# Mutating a minibinder against a winged helix-turn-helix regulator

A single aspartate stands out among the mostly hydrophobic side chains of one surface of a bacterial winged helix-turn-helix transcriptional regulator. That surface, built largely from helices, was the site for a 94-residue minibinder.

Target sequence: MRAAAFRALSDPIRLSILDQLNRGRRCVCDLQEVLDVAPNLLSYHLRILREAGLVVSFRRGRWVDYQIADGAAEAVRAALPSPLIEVVS

Starting binder sequence: SKGKIEKANEFNKIAIKLFSEPSVSESSVKSLEEILSFVESLKSEGEEEALKAFSKIKMLALIYKMYEIYEENPDDENAKKGFEIAKRIVKLVQ

In silico complex, binder last:
């Protein structure tokens, strides 16, 4: 979890995706429009975030929506190096 | 208010830019100080919608990044300041 989560967070596009999802569930089309990112590149980044457990996807008919995974912030906090855990708890 | 949400989004972009830097400059410290001051004001004013616009996950990633820079450069005054400010921001937004 620790290395994979922080590697997933070490990219400006992925951080921008998380900013958009911080406000709630978004469809892929909305993310493409707001972020001005090519569909294949967006899919690549969403897969990395999903595989790291930071986001989850939903099929809604022909649409795919994403949101922050429940407990993702808690999992990231728990994965911090020991010196930082007291700071964030 | 809607204006405070927009400012929070602007500061989120600044945090992303700081995240891509290999070291901490004086301007980076100043940006972190501005973010901290803004978050403090949102907290004291009960601006929960604007606080929600700050990405908790990104702020945790930022503190980890600042920690790594400081750990590798413990004599760098800007790295020390950046890490201390990032810790304060994270405490307020979680």

None of these binders was made or assayed, so every structure and binding effect is a computed prediction. Each mutant was built on the best design so far, called the template, and compared with it. All mutations were in the binder.

1. I57K put a lysine in the binder's fourth helix, where isoleucine had nestled against target L9, I68, A72 and A73. The mutation was predicted to be severely damaging. The mutant could not be placed reliably on the target, perhaps because this hydrophobic pocket was a poor home for a long, positively charged side chain.

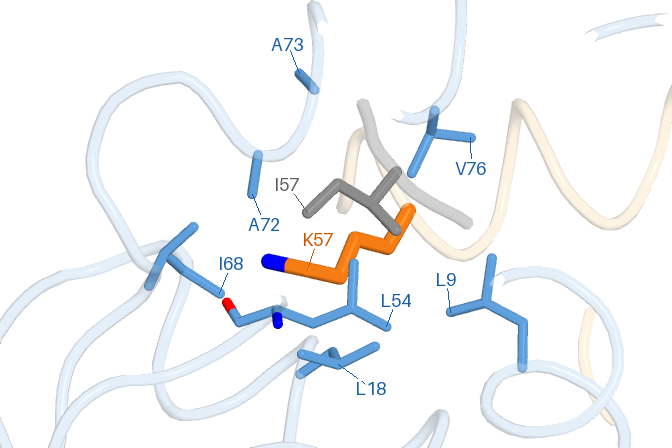
I57K laid onto the template's pose near target L9, I68, A72 and A73, with the old side chain in gray, the new one in orange and target residues in blue. Here and below, any dashes link polar atoms that lie close in one sampled model; the text goes by what most predictions agree on, which may be fewer bonds.

2. I57A trimmed the same pocket-filling isoleucine to a methyl group. Computed binding went down sharply, again with no dependable bound arrangement. Alanine adds no charge, so the loss of hydrophobic bulk was probably enough to unsettle this template.

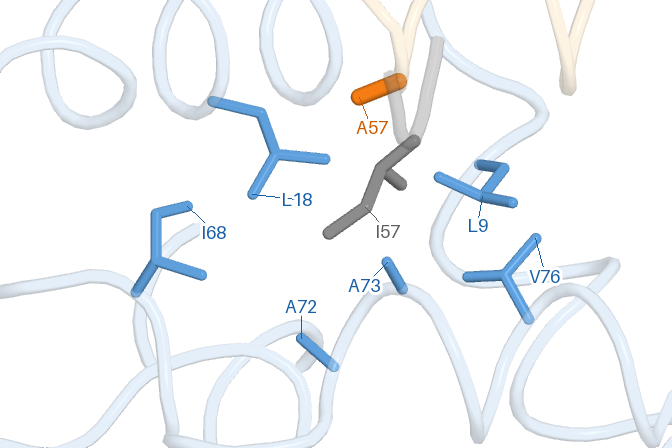
I57A among target L9, L18, I68, A72, A73 and V76.

3. L60Y, one turn along the helix, replaced a leucine that lay against target V76, R77 and V88. Predicted binding was stronger, and the mutant became the template. Tyrosine kept those partners and also reached target A73 and L80, suggesting that a broad ring covered this surface more fully.

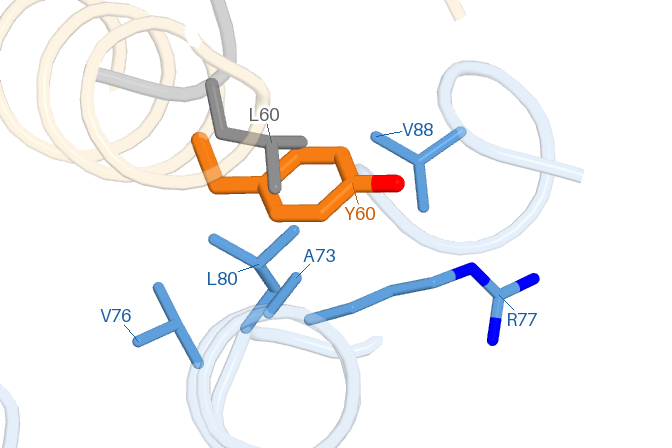
L60Y with target A73, V76, R77, L80 and V88.

4. Y60F removed the hydroxyl from that ring, while Q94L replaced the terminal glutamine, which touched target V88 and hydrogen-bonded to the backbone of target V87. The pair was predicted to be tolerated, with no clear gain, so the template was kept. Phenylalanine had the same partners as tyrosine, hinting that the ring mattered more than the hydroxyl. Leucine still met target V88 without the hydrogen bond, and binder I57 lost touch with target I68.

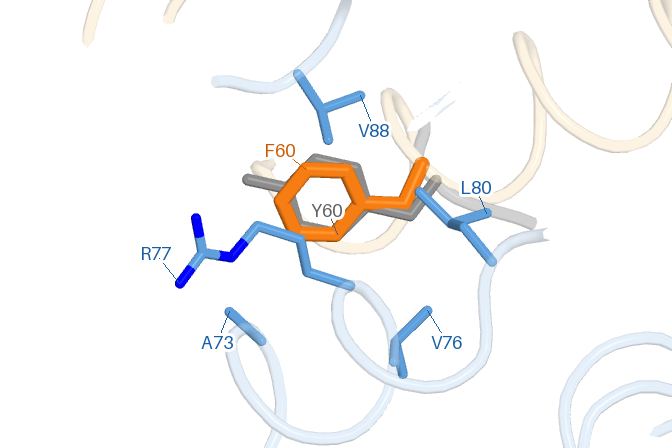
Y60F beside target A73, V76, R77, L80 and V88.

5. F54V changed a loop residue with no lasting hold on the target, and came with Y60F on the surface around target V76. Computed binding hardly moved. Valine only grazed target N22 and phenylalanine preserved the ring's contacts, which probably left the interface much as it was.

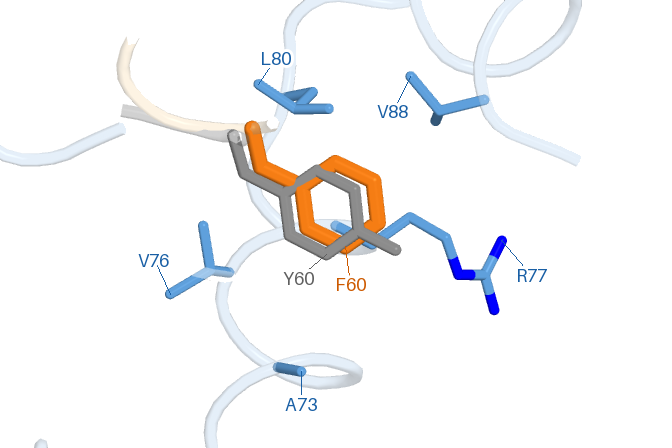
The Y60F mutation against target A73, V76, R77, L80 and V88.

6. K91L replaced a lysine in the fifth helix that rested on target V87. Predicted binding was about the same. Leucine made only glancing contact there, while binder I57 slipped off target I68 and binder I63 off target V87. Extra hydrophobicity seemed to offer little at this edge.

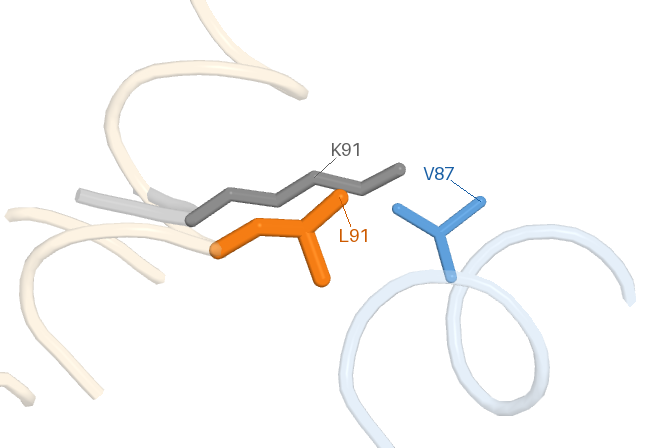
K91L next to target V87.

7. K56M and I57Y changed neighbors: a lysine that brushed target A73, and the isoleucine seated against target I68, A72 and A73. Together they were predicted to weaken binding, and were dropped. Methionine settled on target A73, and tyrosine added target L9, L18 and a hydrogen bond to the A73 backbone, while binder Y60 lost its contact with that alanine. The new side chains may have crowded the area, though neither was tried alone. More contacts did not make a better design.

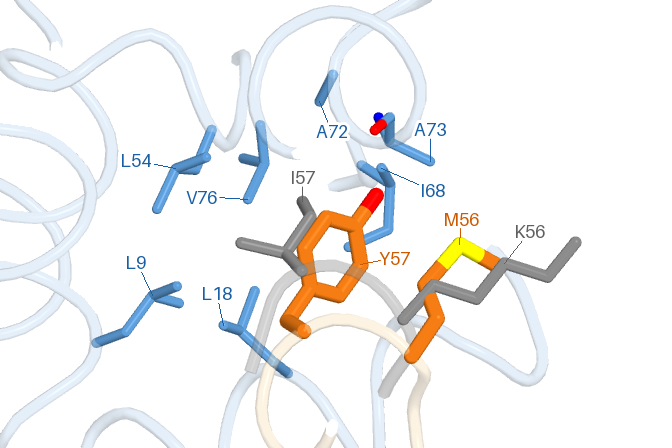
I57Y and K56M with target L9, L18, I68, A72, A73 and V76.

8. F19I replaced a first-helix phenylalanine that scarcely reached target L9, and I63L altered a fourth-helix residue lying on target L84 and V87. Computed binding went up substantially, and both mutations entered the template. The new isoleucine leaned on target L15, while the leucine kept only target L84. Binder I57, K58 and Y60 lost contact with target I68, L15 and A73, respectively. The helices may have seated more comfortably, but the contacts explained neither the size of the gain nor which mutation supplied it.

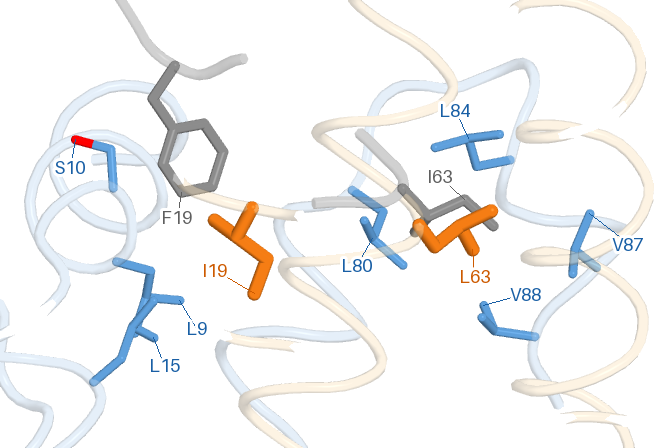
I63L and F19I with target L9, L15, L84 and V87.

9. Y67V shrank a tyrosine that spanned target P81, P83 and L84. This was predicted to be damaging, so the tyrosine stayed. Valine reached only target L84. Binder Y60 also traded target V88 for A73, and binder K91 let go of target V87. Aromatic rings stack well on prolines, and losing that fit was the likely cost.

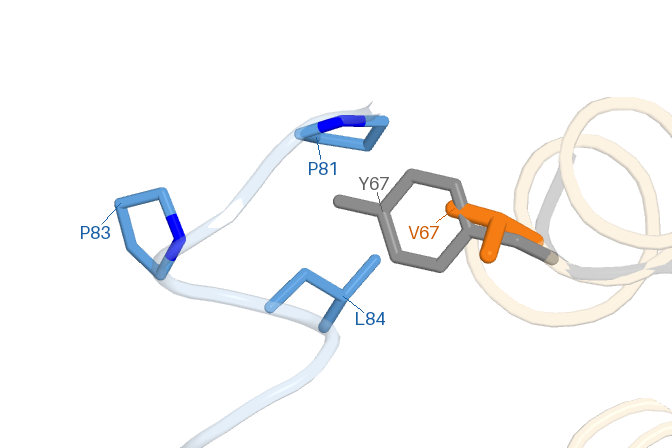
Y67V facing target P81, P83 and L84.

10. K58I replaced a lysine that formed a salt bridge with the site's aspartate, target D19. It came with Q94L, at the glutamine that contacted target V88 and the backbone of target V87. The combination was predicted to be advantageous and became the template. Isoleucine lay against target D19 and leucine against target V88. Binder K13 took over the salt bridge, though close to the like charge of target R23, and binder S55 met target N22. The gain may have come from adding packing while keeping the aspartate paired. Q94L had been part of a neutral pair in mutant 4, but neither mutation was isolated.

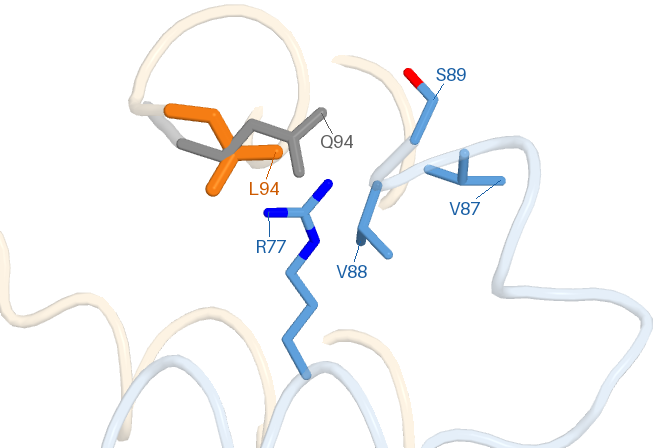
Q94L near target R77, V87, V88 and S89.

11. N12K changed an asparagine that skimmed target D19 and N22, while K13E reversed the charge of the lysine now paired with that aspartate. Predicted binding was weaker, and the template stood. Binder K12 formed its own bridge to target D19, also near target R23, but binder E13 found no steady partner. Among other shifts, binder A53 lost its backbone hydrogen bond to target N22, and binder I57 parted from target I68. Moving the bridge may have disturbed this edge, or the added acid may have been unwelcome near the aspartate.

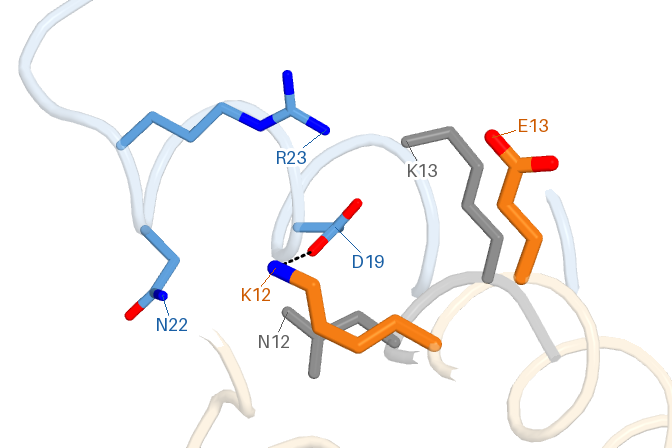
N12K and K13E opposite target D19, N22 and R23.

12. Y60F, at the ring touching target A73, V76, R77 and V88, was combined with P74E, in a loop with no stable target contact. Computed binding stayed level. Phenylalanine gave up only target A73 and the glutamate engaged nothing, again suggesting that the hydroxyl was dispensable.

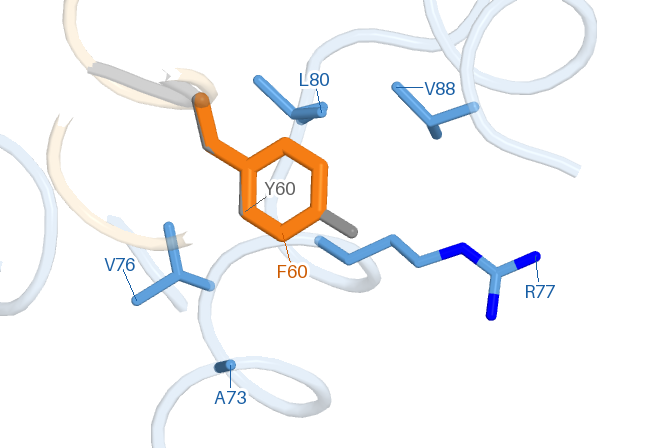
Y60F amid target A73, V76, R77, L80 and V88.

13. K87V shortened a fifth-helix lysine that lay along target V87. The mutation was predicted to be tolerated but was not kept. The binder's new valine held the same partner, and contacts elsewhere were both gained and lost. The lysine had probably contributed through its carbon chain more than its charge.

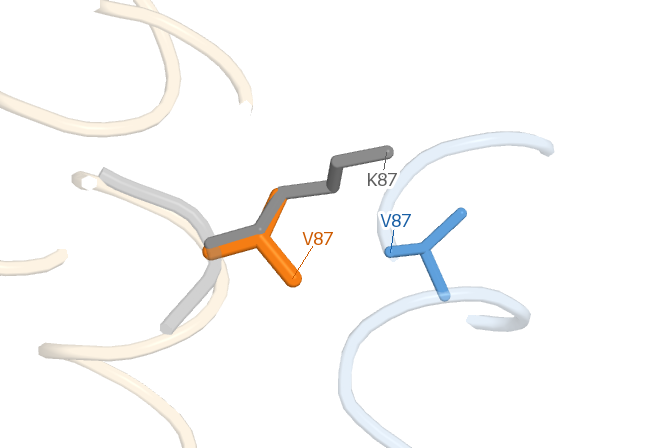
Binder mutation K87V beside the target's V87.

14. S20F enlarged a serine at the fringe of target P12, and S44K changed a second-helix serine with no regular target contact. Predicted binding was essentially unchanged. Phenylalanine spread across target S10, D11, P12 and L15, while the lysine stayed unengaged. Binder I57 lost target I68 and binder A61 lost target L9, which may have offset the new packing.

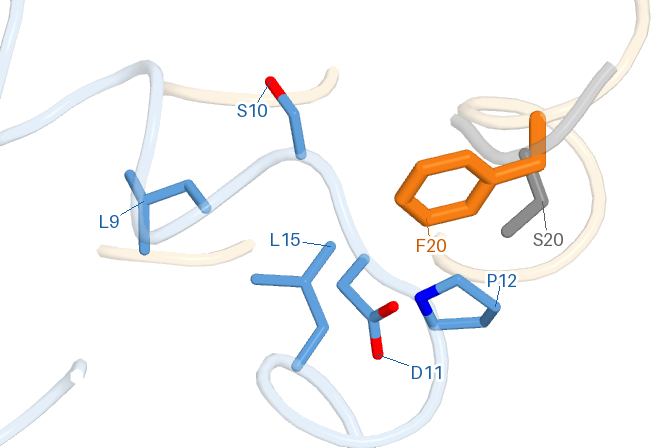
S20F with target L9, S10, D11, P12 and L15.

15. I16V shortened an isoleucine touching target P12 and L15, alongside Y60F at the ring over target A73, V76, R77 and V88. The pair was predicted to be neutral. Valine retained target L15, phenylalanine retained target V76 and R77, and binder N9 picked up target R23. The contacts that disappeared were apparently minor or compensated.

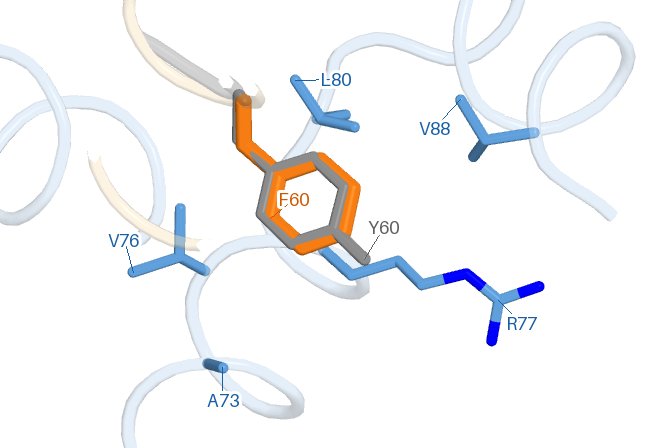
Y60F shown with target A73, V76, R77, L80 and V88.

16. A53T changed a third-helix alanine that made a backbone hydrogen bond to target N22. Computed binding held steady. Threonine made the same bond, as might be expected of an interaction that does not use the binder's side chain.

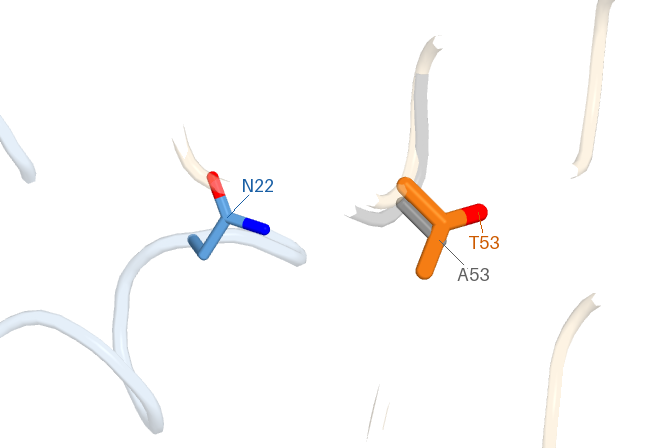
A53T next to target N22.

17. I19M replaced the isoleucine on target L15, and I57E put an acid where isoleucine met target L9, I68, A72, A73 and V76. The pair was predicted to be tolerated, leaving the template in place. Methionine kept target L15, while glutamate touched only target A73 and hydrogen-bonded to its backbone. Binder K56 gained target A73 and binder Y60 gained target L80, though binder L94 lost target V88. This was surprising after mutants 1 and 2. The hydrogen bond, the methionine or the improved template may have compensated, but the contacts did not settle the question.

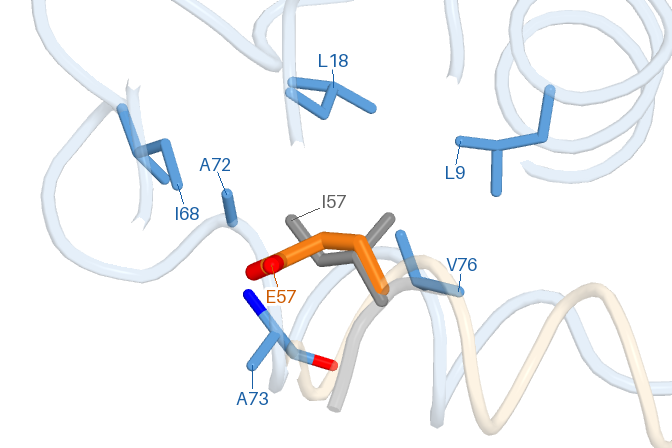
I57E among target L9, L18, I68, A72, A73 and V76.

The best design overall was mutant 10, which carried F19I, K58I, L60Y, I63L and Q94L. Its predicted binding was far stronger than that of the starting binder, and its interface was modelled with confidence.

Final binder sequence: SKGKIEKANEFNKIAIKLISEPSVSESSVKSLEEILSFVESLKSEGEEEALKAFSKIIMYALLYKMYEIYEENPDDENAKKGFEIAKRIVKLVL

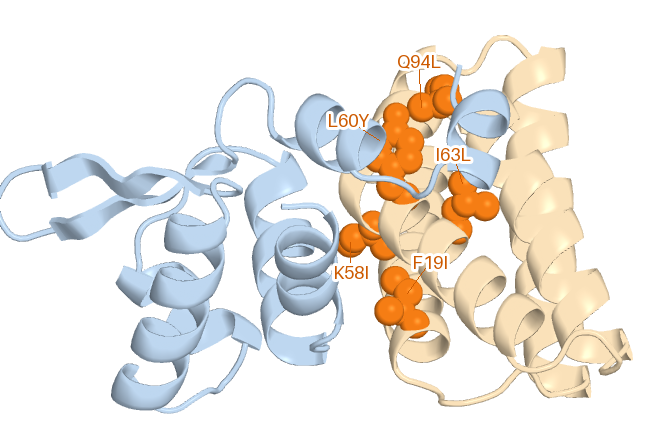
The final complex, with the target in pale blue, the binder in pale orange and side chains that differ from the start as orange spheres.

The predictions favor a binder whose fourth helix lays hydrophobic side chains along the target. That means isoleucine at binder position 57 for the pocket by target L9 and A73, tyrosine or phenylalanine at binder position 60 over target V76 and R77, and tyrosine at binder position 67 against target P81 and P83. Binder Y64 covered target F6, L80 and P81, but was never varied. Aliphatic residues were favored in pairs around this core: binder I19 with L63, and binder I58 with L94. At the polar edge, the preferred arrangement had binder K13 paired with target D19 and a backbone hydrogen bond to target N22.

The predictions argue against lysine or alanine at binder position 57, tyrosine there together with K56M, valine at position 67, and the N12K and K13E pair. Glutamate at position 57 was tolerated in the one setting tried, without benefit. More hydrophobic side chains at binder positions 20, 87 and 91 brought no computed gain.